Student: The target is a DUF2922 domain-containing protein from a Clostridiales bacterium. Its site spans helices, strands and loops, and the binder is an antibody Fv.

Target: METRLEMIFKTGAGRKFRLTLDNPRPDLDPSEIQAAMNLIISKNLFAVDGDVTEIDSAHIITTQTEPVEFI

Starting design: VH: QVQLVQSGAEVKKPGASVKVSCKASGYTPIAYPINWVRQAPGQGLEWMGWILVSLGFPNYAQKVQGRVTMTADTSTSTAYMDLRSLRSDDTAVYYCARDREDDYDTYLAVWGQGTTVTVSS VL: DIVMTQTPLSLSVTPGQPASISCKSSQSLVDSKGNTYLYWYLQKPGQPPQLLIYKVSNRYSGVPDRFSGSGSGTDFTLKISRVEAEDVGIYYCMQEFGSPLTFGQGTKVEIK

A model of the two together, with the target as the first chain:
Amino acid sequence: METRLEMIFKTGAGRKFRLTLDNPRPDLDPSEIQAAMNLIISKNLFAVDGDVTEIDSAHIITTQTEPVEFI
Amino acid sequence: QVQLVQSGAEVKKPGASVKVSCKASGYTPIAYPINWVRQAPGQGLEWMGWILVSLGFPNYAQKVQGRVTMTADTSTSTAYMDLRSLRSDDTAVYYCARDREDDYDTYLAVWGQGTTVTVSS
Amino acid sequence: DIVMTQTPLSLSVTPGQPASISCKSSQSLVDSKGNTYLYWYLQKPGQPPQLLIYKVSNRYSGVPDRFSGSGSGTDFTLKISRVEAEDVGIYYCMQEFGSPLTFGQGTKVEIK
């Protein structure tokens, strides 16, 4: 089972900005994610049109591959 | 006061790997990014990337993409930079640097002492 | 990449005299809120860099008031009103507006 953290921000240009992290810590809690996203905004860590201005959403995405057995 | 203490000097052959550590001490939140900057002998400063320690989220300079891995251990407040497939032009002093928690407008206010990595055949 | 160009690359100054270092960026360092992401560092011989000036003109804690920064957009200046022996080293401008972070080439300041 593979997991991915998706962090989505709003920009001042009306577009969204997406960051993804493969295999985040399994004990990562929502407050840690929110604090990190707020830091990305406050330190302006990414240069995008309109700047990253606010949190839009965050998701933990889980992907599972099951083999199909043929007789 | 937050301080950054780095691991000791390394001598490596071409093709090897090196892993430099950077431990934060004092009253410091683990969340702030740790930046890695290197300086070849007699040269200027070259940014290699940062890691947002709380998430383990790295951002690498394109020039070193594919050869570098930045990681962090939140339990020990230690960041690591692993540079693989070393070449002679990787010979440099490697610094870690970060902001102080209480200075929202500053950048790279705190620097480690530097780690000399020598790559020679 | 945002190119940071410093002039001069070397400066020899009589103690007590002023010094001025120029830094030009290949593009504006100003965000939509008016913040300008330009920083100055001093690297004394045998030491890591130390922060002098943040966001163009703000002196970092403990930096003497003989250091001042100015400029806007793409053109920035660091001034030392009276150079002292402890000011010897290499001065770097740096931008944090874009990725990658980039430094100027450095300006070596010496005492004659």
């Amino acid at each position: 089972m593979e997991t991915r953290l998706e962090m989505i921000f709003k920009t001042g240009a009306g577009r969204k900005f997406r960051l993804t992290l493969d295999n985040p810590r399994p004990d990562l809690d929502p407050s840690e994610i929110q604090a990190a996203m707020n830091l990305i905004i406050s330190k302006n860590l990414f240069a995008v049109d309109g700047d990253v201005t606010e949190i839009d959403s965050a998701h933990i995405i889980t992907t599972q591959t099951e083999p199909v057995e043929f007789i | 006061q937050v301080q950054l203490v780095q691991s000791g000097a390394e001598v490596k052959k071409p093709g090897a790997s090196v892993k430099v550590s950077c431990k934060a001490s004092g009253y410091t939140p683990i969340a702030y990014p740790i930046n890695w900057v290197r300086q070849a002998p007699g040269q200027g400063l070259e940014w290699m990337g940062w890691i947002l320690v709380s998430l383990g989220f790295p951002n690498y300079a394109q020039k070193v993409q594919g050869r570098v891995t930045m990681t962090a251990d939140t339990s020990t407040s230690t960041a690591y930079m692993d540079l693989r497939s070393l070449r002679s032009d990787d010979t440099a002093v490697y610094y870690c640097a970060r902001d102080r928690e209480d200075d929202y407008d500053t950048y790279l206010a705190v620097w480690g002492q530097g780690t000399t990595v020598t790559v020679s055949s | 990449d945002i190119v940071m160009t410093q002039t001069p690359l070397s400066l020899s100054v009589t103690p007590g005299q002023p010094a001025s270092i120029s830094c030009k960026s290949s593009q504006s360092l100003v965000d939509s809120k008016g913040n300008t992401y330009l920083y100055w560092y001093l690297q004394k011989p045998g030491q890591p860099p130390q922060l002098l000036i943040y966001k163009v003109s703000n002196r970092y804690s403990g930096v003497p008031d003989r250091f001042s920064g100015s400029g806007s957009g793409t053109d920035f200046t660091l001034k030392i009103s009276r150079v002292e022996a402890e000011d010897v080293g290499i001065y770097y401008c740096m931008q944090e507006f874009g990725s990658p972070l980039t430094f100027g080439q450095g300006t070596k300041v010496e005492i004659k």

How should I read the comparisons?

Tutor: Every structure and outcome here is computed, and none is measured. H: and L: mark the binder's heavy and light chains, while target residues have no prefix. Numbering runs sequentially along each chain. Each step edits the current lead, the best design so far.

Student: Suppose I say H:F57->Y with H:T106->I would impair recognition of the target. True?

Tutor: Not true; predicted recognition stays about steady. Tyrosine rests against L19, L21 and F46 just as phenylalanine does in CDR-H2. In CDR-H3, position 106 hydrogen-bonds to K43 through its backbone, which isoleucine can do too. Neither edit is kept.

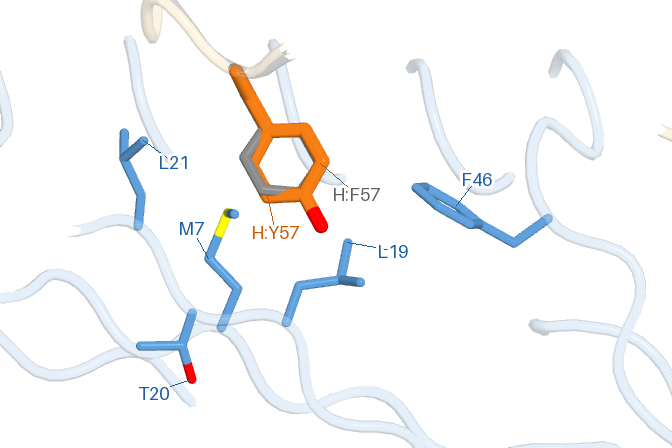
H:F57->Y near L19, L21 and F46, with the old side chain gray, the new one orange and target residues blue. Throughout, dashed lines are the polar contacts of just the one model drawn; the discussion ignores those that don't recur across predictions.

Student: How would you rate H:L52->W with H:L55->V for affinity: positive, negative or null?

Tutor: Strongly negative, by prediction. These CDR-H2 leucines cover a nonpolar patch, H:L52 meeting A36 and I40, and H:L55 meeting M7, L28 and A36. The variant cannot be placed reliably, so its contacts are unknown. Tryptophan may crowd the patch, or valine may fall short of it.

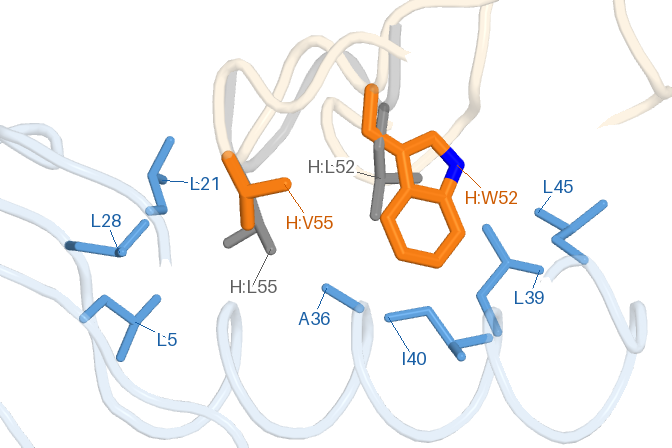
H:L52->W and H:L55->V beside L28, A36, L39 and I40.

Student: Gain, loss or no change from H:F57->P with L:Y37->R?

Tutor: A large predicted loss. In the current lead, H:F57 covers L19, L21 and F46, while L:Y37 in CDR-L1 leans on N44. With both rings removed, no trustworthy complex emerges. Proline could also distort CDR-H2, but the two effects cannot be separated.

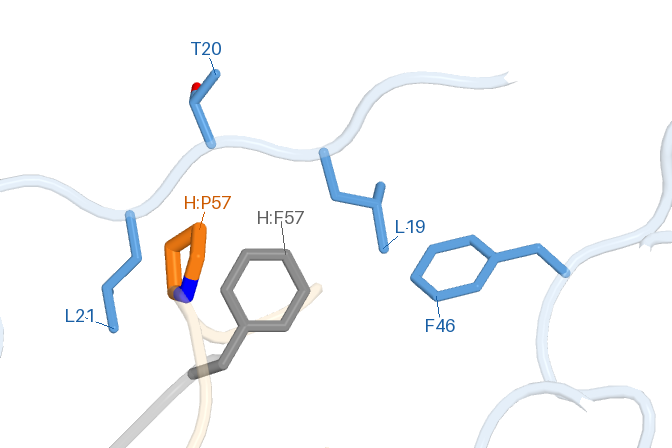
H:F57->P near L19, L21 and F46, with the variant superimposed on the earlier design's pose.

Student: L:Y37->Q with L:E96->L would impair recognition. Is that so?

Tutor: No, modelled recognition is about the same. Glutamine gives up the tyrosine's contact with N44, and leucine in CDR-L3 loses the glutamate's faint touch on K43, N44 and L45. Those contacts appear dispensable, at least in this pairing. The starting design remains the current lead.

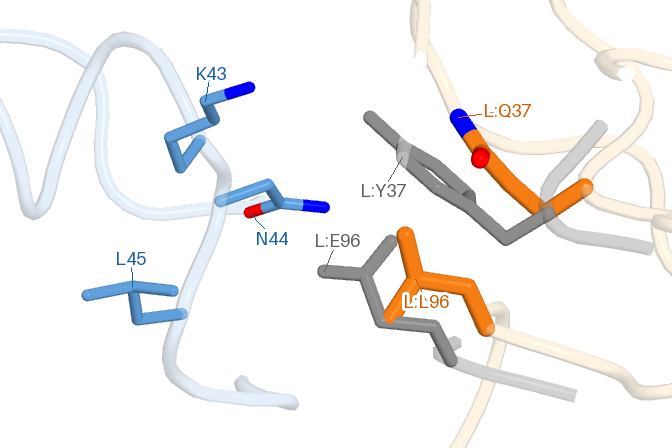
L:Y37->Q and L:E96->L near K43, N44 and L45.

Student: Is H:I30->T with H:D99->E positive, negative or null for affinity?

Tutor: Negative, the prediction says. Neither side chain at position 30 in CDR-H1 makes a lasting target contact here. Glutamate in CDR-H3 retains the aspartate's salt bridge to K43, yet H:T106 loses its bond to K43, H:L52 leaves A36, and L:Y37 leaves N44. Perhaps the longer acid shifts the fit, though it is not tried alone.

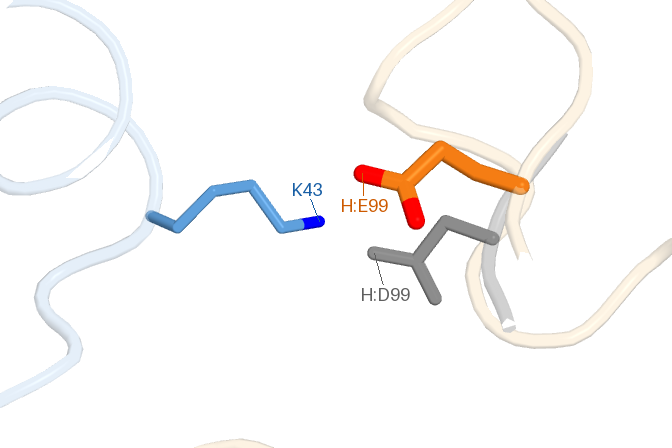
H:D99->E beside K43.

Student: Do H:L55->I and L:F97->Y bring a gain, a loss or no change?

Tutor: A computed gain, and both enter the current lead. Isoleucine keeps the leucine's contacts with M7, L28 and A36. In CDR-L3, phenylalanine grazes A47, and tyrosine grazes N44 as well. Elsewhere, H:N59 settles against F46. Different branching may suit the nonpolar patch, and a hydroxyl may suit the polar loop, but neither edit can take the credit alone.

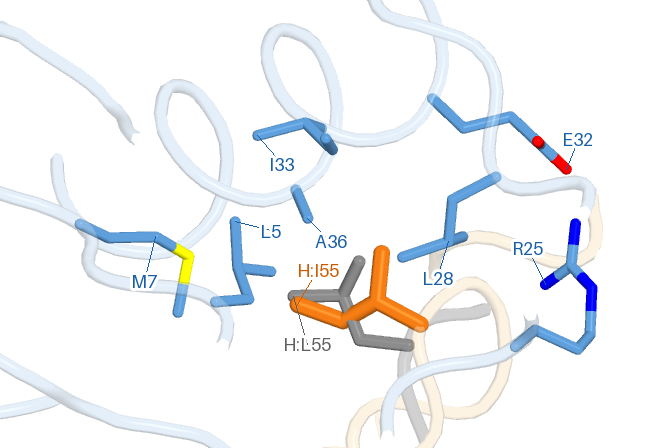
H:L55->I among M7, L28, E32 and A36.

Student: True or false: H:P58->I with H:Y104->Q would impair recognition?

Tutor: True, recognition is predicted to suffer. The proline's light touch on L21 disappears, and neighbouring H:F57 also loses L21. In CDR-H3, tyrosine only brushes K43, and glutamine only brushes S42 and K43. One possible reading is that the rigid proline helps position the ring beside it.

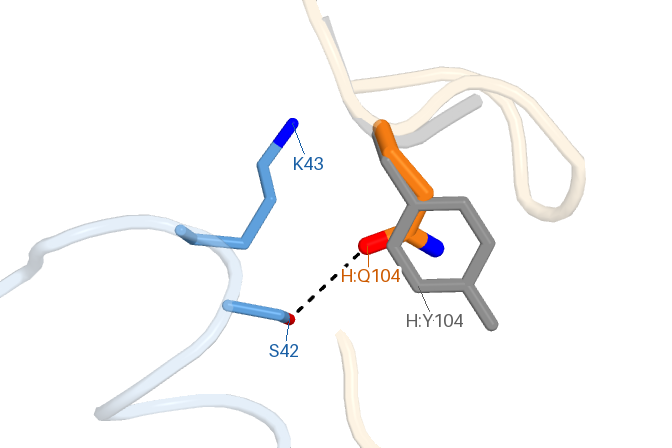
H:Y104->Q near S42 and K43.

Student: What is your affinity rating for H:A31->D with H:Y104->D?

Tutor: Positive, as modelled, so both are carried forward. Position 31 in CDR-H1 skims L39 before and after, while position 104 goes from skimming K43 to skimming S42 and K43. Such marginal contacts do not explain the improvement.

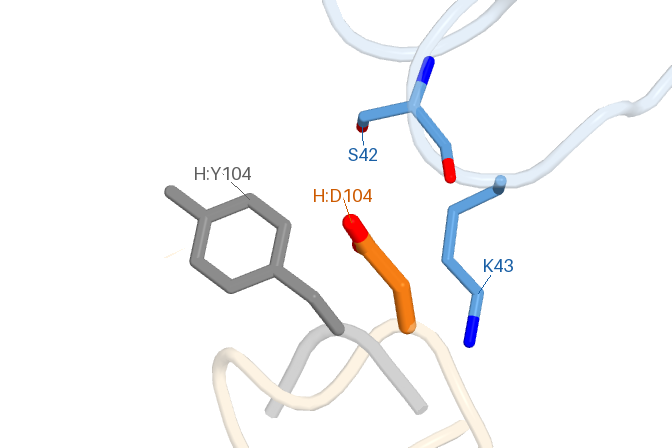
H:Y104->D near S42 and K43.

Student: Gain, loss or no change from L:S32->V with L:G98->A?

Tutor: An expected loss. The CDR-L1 serine hydrogen-bonds to D51, whereas valine lies against G50 and D51 with no hydroxyl to offer. Trading a carboxylate's polar partner for a greasy one is plausibly costly. Position 98 in CDR-L3 grazes A47 either way, though losing glycine's flexibility might also matter.

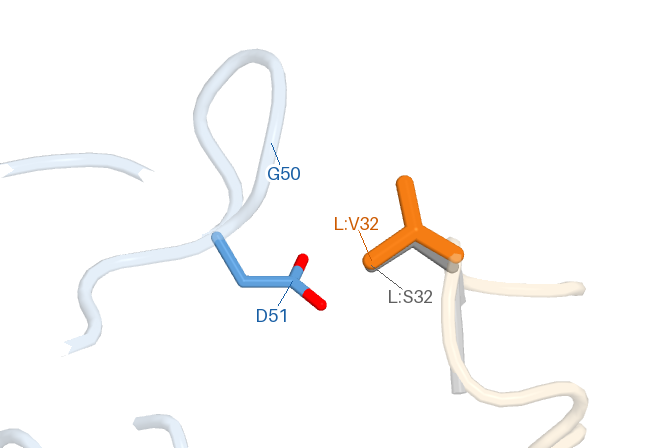
L:S32->V beside G50 and D51.

Student: H:W50->L with H:D104->N would impair recognition. True?

Tutor: True, according to the prediction. The broad tryptophan ring in CDR-H2 lies against L45 and F46, while leucine finds no stable contact. Asparagine keeps just a faint touch on K43 and drops S42. H:P33 picks up L39, but that does not compensate. The missing ring seems the likelier cause.

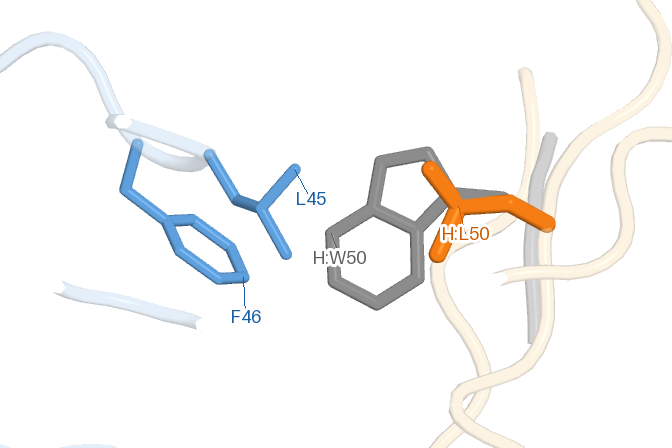
H:W50->L near L45 and F46.

Student: Positive, negative or null for affinity: H:F57->I with H:T106->H?

Tutor: Predicted to be sharply negative. In the current lead, phenylalanine spans M7, L19, L21 and F46, but isoleucine reaches only L19. Histidine rests on K43 and bonds to its backbone, replacing the threonine's backbone bond, while H:Y107 loses K43 and L:Y37 loses N44. Hydrophobicity alone may be insufficient at position 57, and histidine may displace its neighbours.

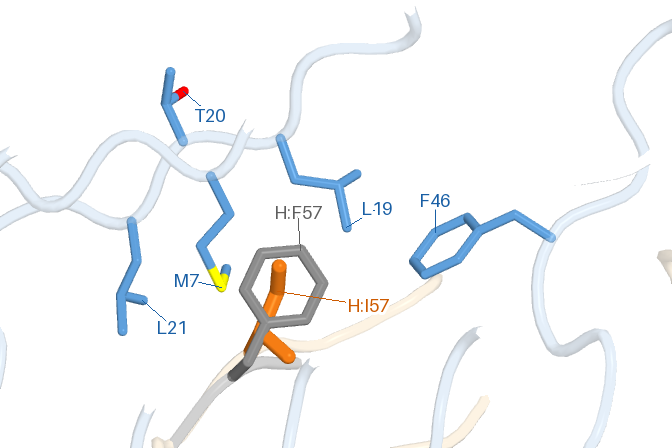
H:F57->I near M7, L19, L21 and F46.

Student: And H:D104->Y by itself: gain, loss or no change?

Tutor: Essentially no computed change, so aspartate stays. Tyrosine makes a backbone hydrogen bond to K43 where aspartate brushes S42 and K43, and such a bond needs no particular side chain. Since restoring tyrosine costs nothing evident, H:A31->D probably supplies the benefit in the earlier pair.

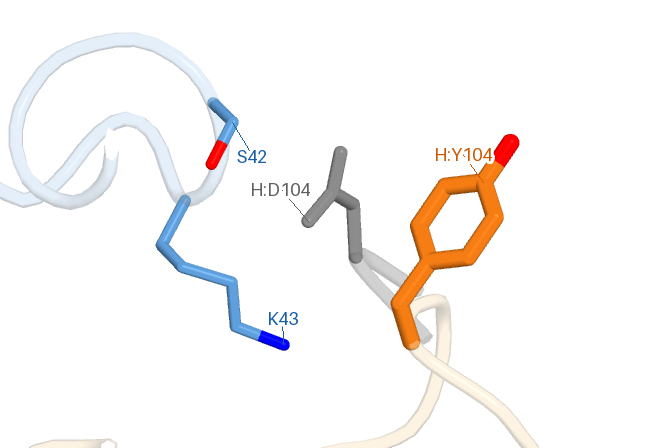
H:D104->Y near S42 and K43.

Student: Would it be true to say H:F57->K with H:Y107->F impairs recognition?

Tutor: Yes, modelled recognition is severely impaired. Lysine bonds to the backbone of T20 and touches L21, but abandons M7, L19 and F46. In CDR-H3, phenylalanine loses the tyrosine's contact with K43. H:P33 gains L39 without rescuing the pair. A flexible, charged chain is probably a poor cover for the nonpolar strand residues, although the missing hydroxyl may contribute.

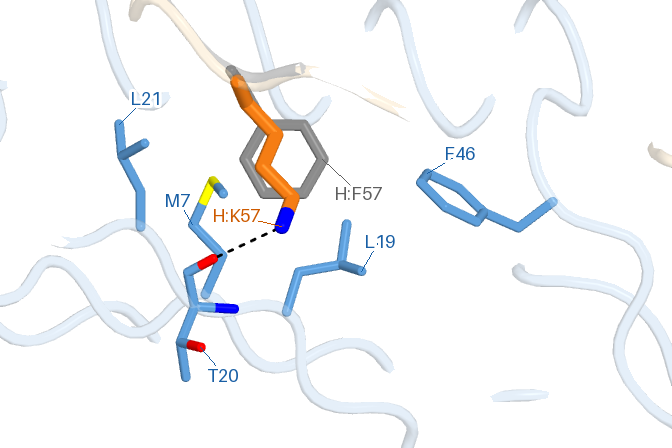
H:F57->K near L19, T20, L21 and F46.

Student: How does H:L52->P with L:S32->H rate for affinity?

Tutor: Very negative, in the prediction. The current lead has leucine against I40 and serine bonded to D51, but the variant has no dependable placement to compare. Proline might bend CDR-H2, and histidine might be too bulky beside D51. Both ideas are conjecture.

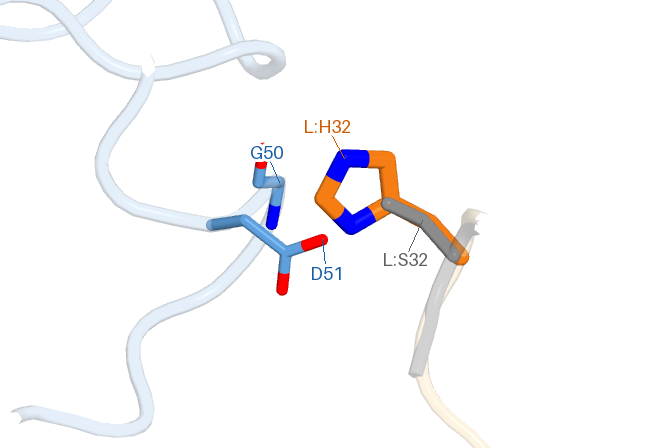
L:S32->H near G50 and D51, with the variant overlaid on the earlier design's pose.

Student: Gain, loss or no change from H:P33->L?

Tutor: A predicted gain, and the edit is kept. Both side chains touch L45 from CDR-H1, but with leucine, L:S99 in CDR-L3 gains hydrogen bonds to the backbone of L45. Meanwhile, H:Y32 lets go of L39 and K43, and H:F57 of F46. The leucine seems to reseat the interface in a way that favors the light chain's pairing with that loop.

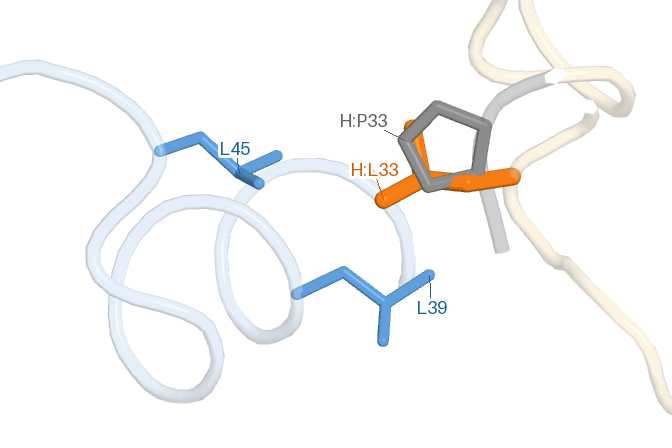
H:P33->L near L39 and L45.

Student: Which design ranks highest overall?

Tutor: The one carrying H:A31->D, H:P33->L, H:L55->I, H:Y104->D and L:F97->Y. It ranks far above the start, and its interface is predicted with confidence.

Final design: VH: QVQLVQSGAEVKKPGASVKVSCKASGYTPIDYLINWVRQAPGQGLEWMGWILVSIGFPNYAQKVQGRVTMTADTSTSTAYMDLRSLRSDDTAVYYCARDREDDDDTYLAVWGQGTTVTVSS VL: DIVMTQTPLSLSVTPGQPASISCKSSQSLVDSKGNTYLYWYLQKPGQPPQLLIYKVSNRYSGVPDRFSGSGSGTDFTLKISRVEAEDVGIYYCMQEYGSPLTFGQGTKVEIK

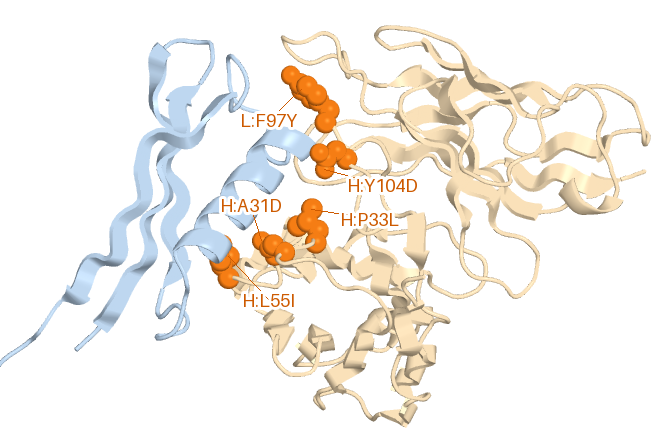
The whole final complex, with the target pale blue, the binder pale orange and side chains that differ from the start as orange spheres.

Student: So what does this target want from a binder?

Tutor: The predictions favor a hydrophobic core built around CDR-H2. That means a broad ring at H:W50 for L45 and F46, and phenylalanine or tyrosine at H:57 for the strand surface around L19 and L21. Medium aliphatic side chains complete it: H:L52 on L39 and I40, H:I55 on M7, L28 and A36, and H:L33 on L45. At the edge they favor H:D31, which ends up against A35 and A36.

Around that core, they favor polar partners for the target's loop. K43 takes a short acid at H:D99, the ring of H:Y107 and backbone bonds from CDR-H3, where H:104 accepts aspartate or tyrosine. D51 takes hydrogen bonds from L:S32 and L:Y97, while L:G98 and L:S99 pair with the backbone of N44 and L45.

They disfavor removing the rings at H:50 or H:57, putting proline or tryptophan at H:52, replacing H:P58, lengthening H:D99 and enlarging L:S32. Each of those warnings comes from paired edits, so the blame on any single position remains an inference.